# Substitutions in a minibinder against a putative outer membrane protein

The binder covers a surface of β-strands, bordered by loops and a helical stretch, on a putative outer membrane protein from Enterobacteriaceae. The target sequence may represent a single domain.

Target: MAVIVSRVLIDRLEPVFQGALSPGSGGVNLANRLSETFAVMNAPGIKDAYVNGQKYRTTNRNGVVIYDGMTPYRENHLMLDVSQSDSEAELRGNRKIAAPYRGAVVLVNFDTDQRKPWFIKALRADGQSLTFGYEVNDIHGHNIGVVGQGSQLFIRTNEVPSSVNVAIDKQQGLSCTITFGKEIDESRNYICQ

Starting minibinder, 86 residues: MEEFIGVRPDGSYYGVIPASDEFTFTFKKPKKPKSKNLLKLKLKRDKEKNILTVTVYDKNDKELHKEEKKVDFKDPPGGLPIEVSN

Structure prediction before any mutation:
Amino acid sequence: MAVIVSRVLIDRLEPVFQGALSPGSGGVNLANRLSETFAVMNAPGIKDAYVNGQKYRTTNRNGVVIYDGMTPYRENHLMLDVSQSDSEAELRGNRKIAAPYRGAVVLVNFDTDQRKPWFIKALRADGQSLTFGYEVNDIHGHNIGVVGQGSQLFIRTNEVPSSVNVAIDKQQGLSCTITFGKEIDESRNYICQ
Amino acid sequence: MEEFIGVRPDGSYYGVIPASDEFTFTFKKPKKPKSKNLLKLKLKRDKEKNILTVTVYDKNDKELHKEEKKVDFKDPPGGLPIEVSN
């Protein structure tokens, strides 16, 4: 859902009398206006992400950074690069677009997944590997993960579930169940049955 | 002026359109989800020092970030509009 509003195009309003005062006309006031146009970028749980490739400006420990390199009345791409971040949180979509008015403060929210990741080795009861790419679902049928290479499951969840279901036959709707105790032990081989 | 925040009942933000500019600022109303990413902004201007202080809070007034910016407070047309990108 986008809250950045479509503005009436400035070009439609400028040609009659104000071409010299348009956003693109330049001059001293344009430079000052660019310094006042900035984005508050919010990516909860994503510390130390770089903004638009700039290594000197990163998200803080709350996932917030201010970026002031925007050009008013233009589409600005606002990108977070998490390649150097040690955060366990996932950034879902690393780019937003904003076309701010002159002097605007733009709030840019990035979707993140702060649930704890788990990496679990599991085989079927007969010793066969689970199928790469198949879903791992909670007991309510919500997808919480996927089967990775080598029968290793990648799961994100807020709490240790009592069990999860792993799809084994999509056409028949068959699944098997992995049961966890009080906690998930990532060094352990689990059985999906 | 220390800060400005215009918040609609649906949680969207809005800004002020400069009187000397001839463009119109149109809001699209989003669907009304309760967003965990809702933030509050406090803007404090010191025109004598040309400093804008930006303080960012979460919905529970926990300070998430504070930064001073050097700005030239020559009055641009219009106020300081606020936009939100989700």

All structures and binding effects described here are computed, not measured. Each design is built on, and compared with, the best sequence so far, called the parent. Substitutions always refer to the binder, and target residues are identified as such.

## Y13W/F23Y/E67V

Y13 and F23 make no lasting target contact, while strand residue E67 forms a salt bridge with target R57 and rests on target I66. Swap in Y13W/F23Y/E67V and the predicted binding is weaker. No reliable pose emerges. Losing the salt bridge may contribute, but the three effects cannot be separated.

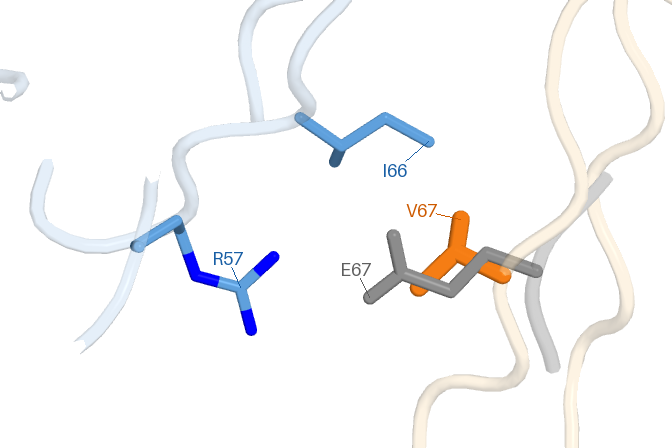
E67V on the parent's pose, with the old side chain gray, the new one orange, and target R57 and I66 blue. In every panel, a dashed line is a polar contact in that particular model; the description keeps to bonds found in a majority of the models.

## D21T/E83M

Loop residue D21 has no stable partner. E83 pairs its backbone with target V105 and L107, hydrogen-bonds to target Y101 and touches target V106. Computationally, D21T/E83M binds comparably to the parent. In a shifted pose, M83 meets target Y101 and A104, perhaps offsetting lost hydrogen bonds with nonpolar contact.

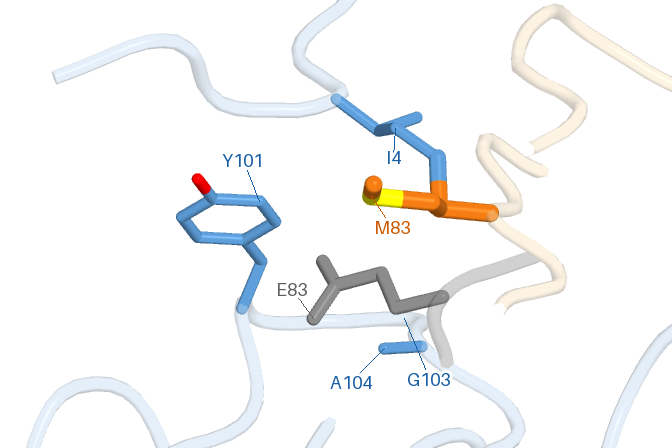
E83M with target I4, Y101, G103 and A104.

## E22K/P81F/S85I

E22 lacks steady contacts, P81 lies against target G103 and A104, and S85 pairs its backbone with target L107. The predicted outcome of E22K/P81F/S85I is essentially no change. F81 meets target Y101 and A104, while I85 reaches target K96, A98, V106 and V108. Binder L39 loses target L107, so gains and losses may cancel.

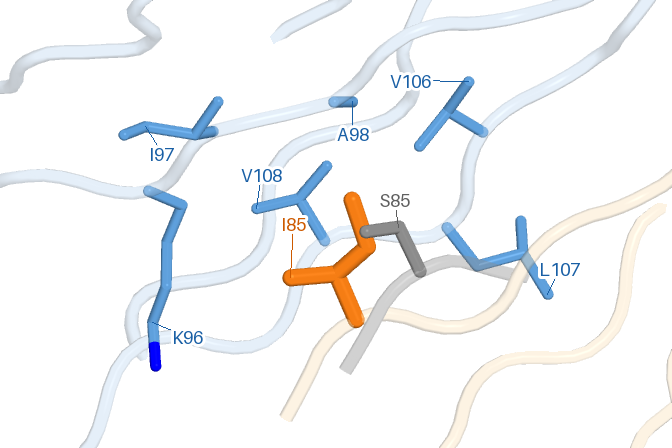
S85I with target K96, I97, A98, V106, L107 and V108.

## H65I

Strand residue H65 hydrogen-bonds to target N60 and rests on target V64 and I66. Against the parent, H65I is predicted to be stronger, and it is carried forward. I65 spans target V64, V65 and I66, and the shifted pose lets binder K62 hydrogen-bond to target N62. A β-branched hydrophobic residue probably suits both the strand and this aliphatic patch.

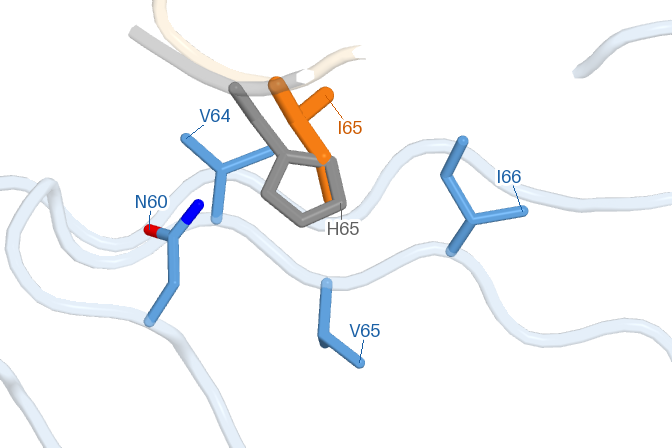
H65I with target N60, V64, V65 and I66.

## P76F

Loop residue P76 has no persistent target contact. With P76F, the binder ends up weaker in the prediction. F76 reaches target R102 and G103, and binder D75 gains a salt bridge to target R102, but binder S85 loses its hydrogen bond to the backbone of target I97. These contacts do not clearly explain the loss.

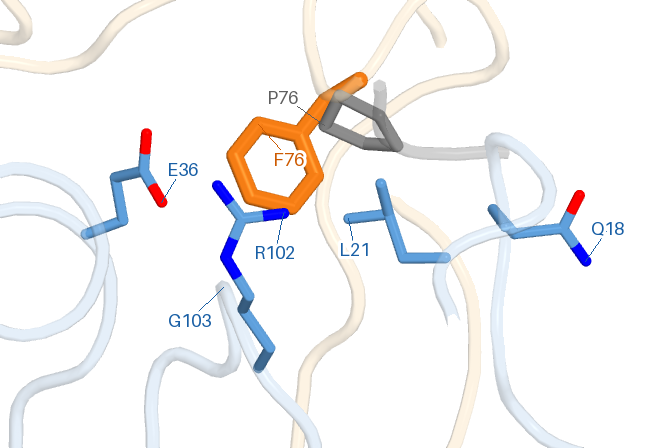
P76F with target Q18, L21, E36, R102 and G103.

## P81F/E83V

P81 touches target Y101, G103 and A104, and E83 touches target P100 and V106, both from the strand that pairs with the target. Computationally, P81F/E83V binds far less favorably than the parent. The binder cannot be placed with confidence. P81F appeared earlier in a neutral combination, so the cause could be E83V, the pair or the changed background.

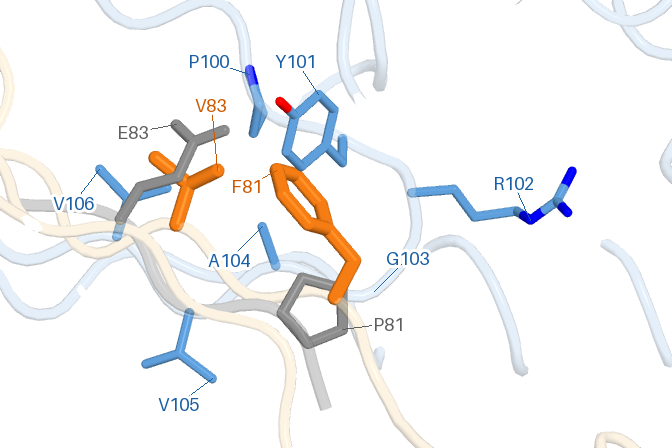
P81F/E83V on the parent's pose, with target residues P100 through V106.

## N37S/L41I/K69M

N37 grazes the region around target N42, and L41 contacts target V105. K69 lies on target F38, forms a salt bridge with target D68 and hydrogen-bonds to target S35. N37S/L41I/K69M leaves predicted engagement about unchanged. S37 hydrogen-bonds to target N42, I41 makes only faint contact, and M69 lies against target F38 and D68. The new contacts may compensate for the lost charge pair.

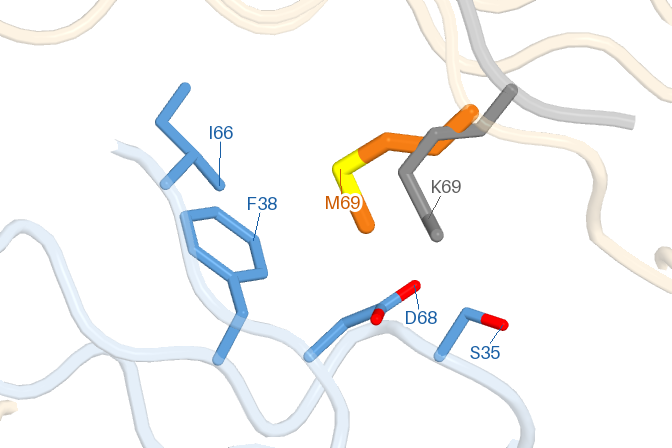
K69M with target S35, F38, I66 and D68.

## I65W

I65 covers target V64, V65 and I66. Relative to the parent, I65W is predicted to be much weaker. No dependable pose results. Since isoleucine outperforms both histidine and tryptophan, the site probably favors a compact aliphatic group and lacks room for an indole.

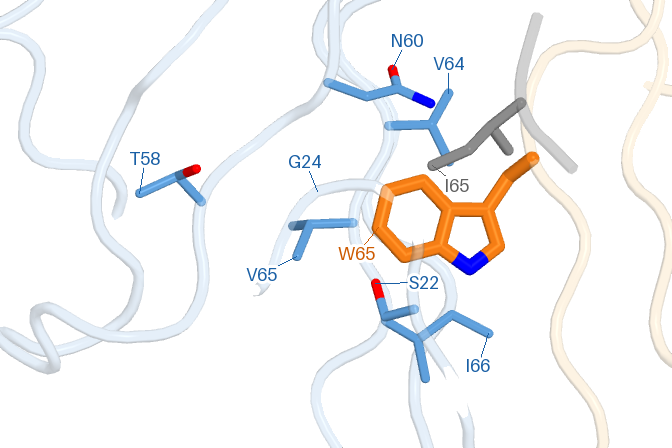
I65W with target N60, V64, V65 and I66.

## E83F

E83 rests on target P100 and V106. Swap in E83F and the binder is expected to bind much like the parent. F83 meets target Y101 and A104 and preserves backbone pairing with target V105 and L107, which may matter more here than the side chain.

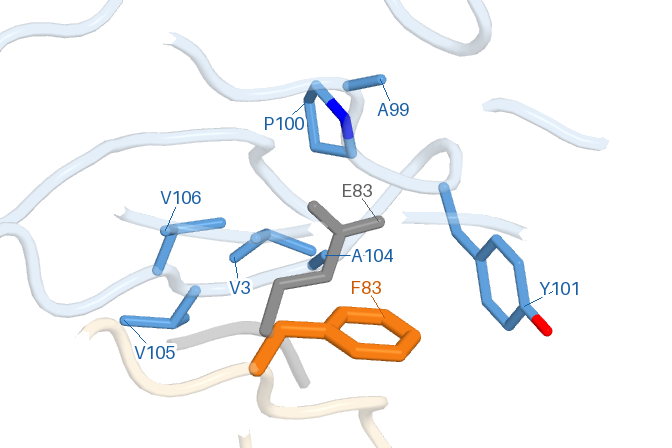
E83F with target P100, Y101, A104, V105 and V106.

## E67G

E67 pairs its charge with target R57 and leans on target I66. Computationally, E67G binds less favorably than the parent. G67 only brushes target I66, and the shift separates binder L52 from target F38 and binder K69 from target D68. Glycine removes the salt bridge to target R57, as valine would, and probably also loosens the strand.

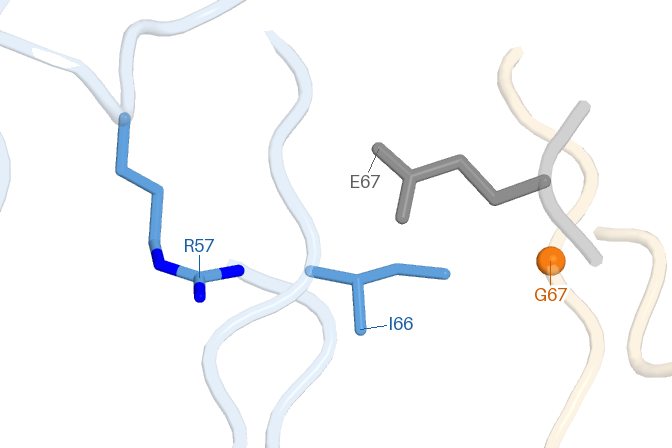
E67G with target R57 and I66.

## P76F/N86D

P76 has no regular partner, and terminal N86 only skims target K96. The predicted outcome of P76F/N86D is no appreciable change. F76 again meets target R102 and G103, and D86 lightly contacts target K96 and N109. N86D appears to offset the cost of P76F, possibly through attraction to the lysine.

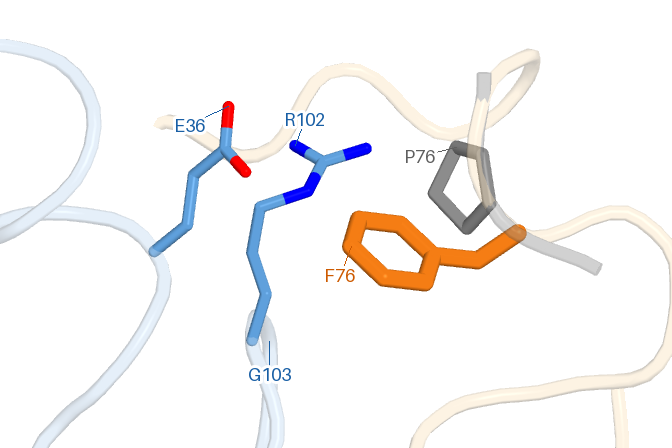
P76F with target E36, R102 and G103.

## P76F/S85I

P76 lacks lasting contacts, whereas S85 hydrogen-bonds to the target backbone at I97 and L107 and touches target V108. Against the parent, P76F/S85I is predicted to be far stronger, and both substitutions are kept. I85 nestles among target K96, A98, V106 and V108 and extends backbone pairing to target N109, while F76 contacts target E36, R102 and G103.

Comparison with P76F alone credits S85I in this background, probably because it anchors the strand's end. The neutral result of E22K/P81F/S85I suggests that the benefit depends on context.

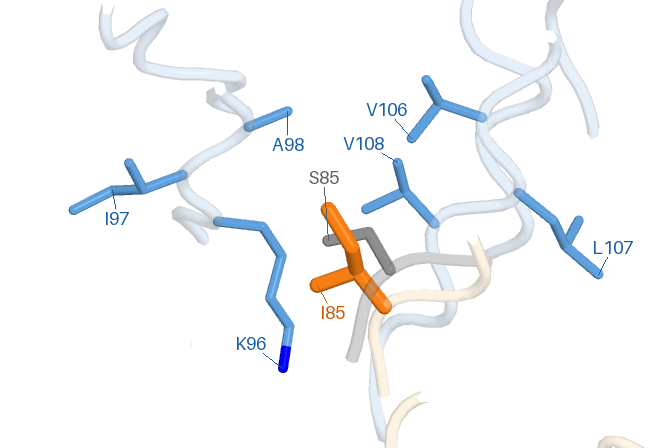
S85I with target K96, I97, A98, V106, L107 and V108.

## I5L/F27N/L39A

Of these loop residues, I5 has no steady contact, F27 touches target L107 and L39 touches target N42. With I5L/F27N/L39A, the binder ends up stronger in the prediction and becomes the parent. N27 makes only marginal contact, while A39 retains target N42 and adds a backbone hydrogen bond to target N109. Binder F25 now meets target L107, and binder S35 engages target N109 and F110. Smaller side chains may let the loops settle closer, although no single substitution can be credited.

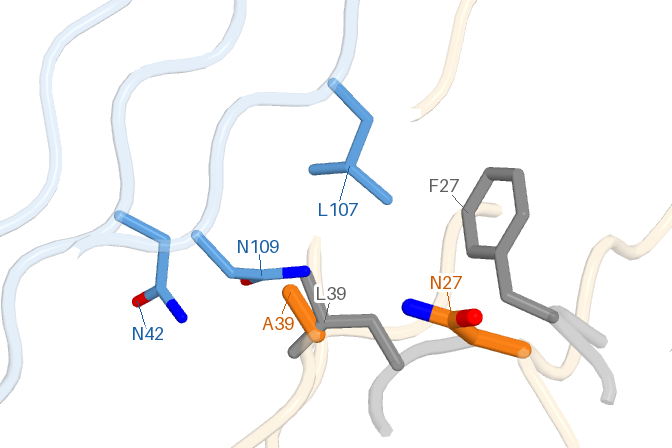
L39A and F27N with target N42, L107 and N109.

## L52F

Strand residue L52 sits against target F38. Computationally, L52F binds far less favorably than the parent. F52 contacts target V105 instead, binder I17 loses that same valine, and binder F25 loses target L107. The ring is probably too bulky for the leucine's place and disturbs neighboring packing.

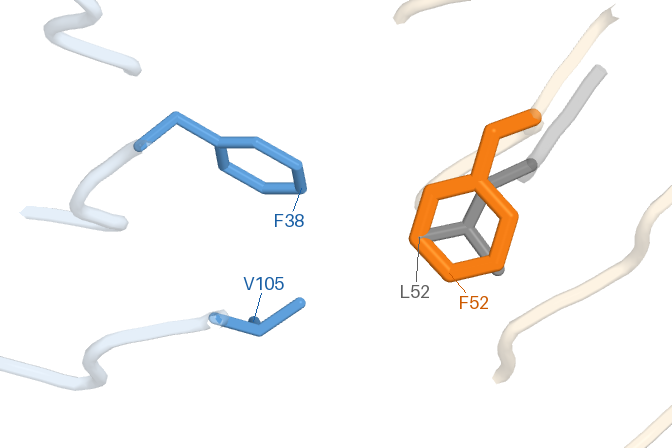
L52F with target F38 and V105.

## N27W/L41F

N27 grazes target L107 and N109, and strand residue L41 rests on target V40 and L107. The predicted outcome of N27W/L41F is a large loss. W27 scarcely reaches target N109, F41 retains only target L107, and binder S35 and N37 lose hydrogen bonds to the target. Bulk at either position may push their loop away.

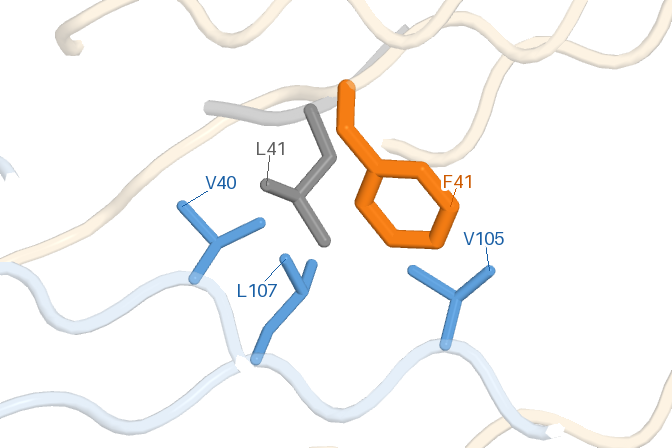
L41F with target V40, V105 and L107.

## D72L/E83F

Loop residue D72 brushes target N29, N32 and E36, and the E83 side chain touches target V106. Compared with the parent, D72L/E83F is predicted to be weaker. L72 finds little contact, and F83 adds target P100, Y101 and A104, but binder S35 and L38 lose target N109. E83F was neutral in an earlier parent, so either D72L or the newer background may be responsible.

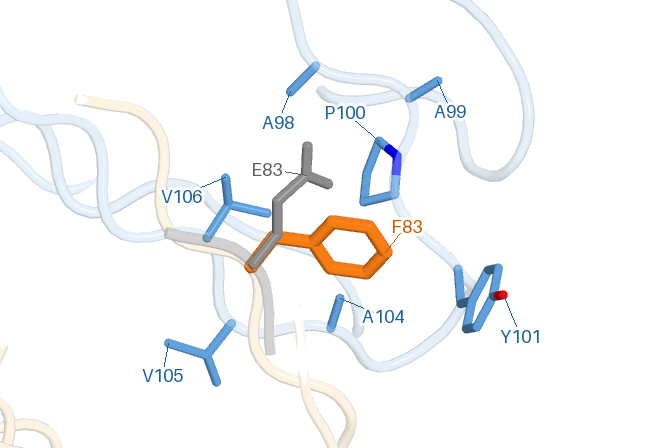
E83F with target P100, Y101, A104, V105 and V106.

## I5L/F27N/L39A/H65I/P76F/S85I in combination

The best design carries these six substitutions. It has a confidently modelled interface and is predicted to bind far better than the starting sequence.

Final sequence: MEEFLGVRPDGSYYGVIPASDEFTFTNKKPKKPKSKNLAKLKLKRDKEKNILTVTVYDKNDKELIKEEKKVDFKDFPGGLPIEVIN

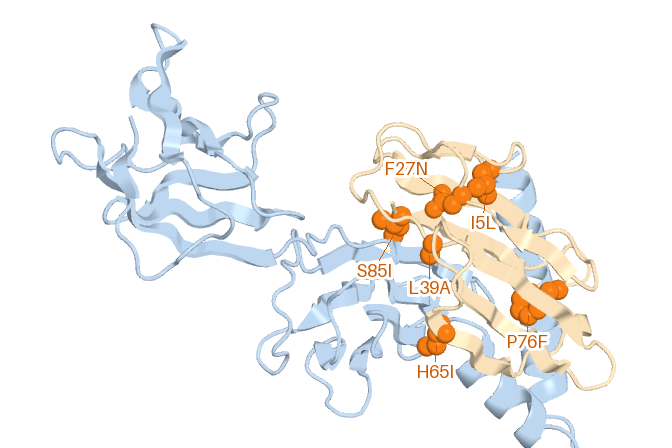
The whole final complex, with the target pale blue, the binder pale orange and side chains that differ from the start as orange spheres.

The predictions favor a binder strand whose positions 81, 83 and 85 pair with the backbone of target V105, L107 and N109. Proline is retained at 81, and isoleucine is preferred at 85 alongside F76. Hydrophobic replacements for E83 show no advantage.

On the neighboring surface, the predictions favor medium-sized aliphatic residues: I65 on target V64 and I66, L52 on target F38, and L41 on target V40 and L107. They also favor glutamate at 67, near target R57, and small residues at 27 and 39, tested only in combination. They argue against glycine at 67, P76F on its own, and large aromatics at 52, at 65, or at 27 and 41 together.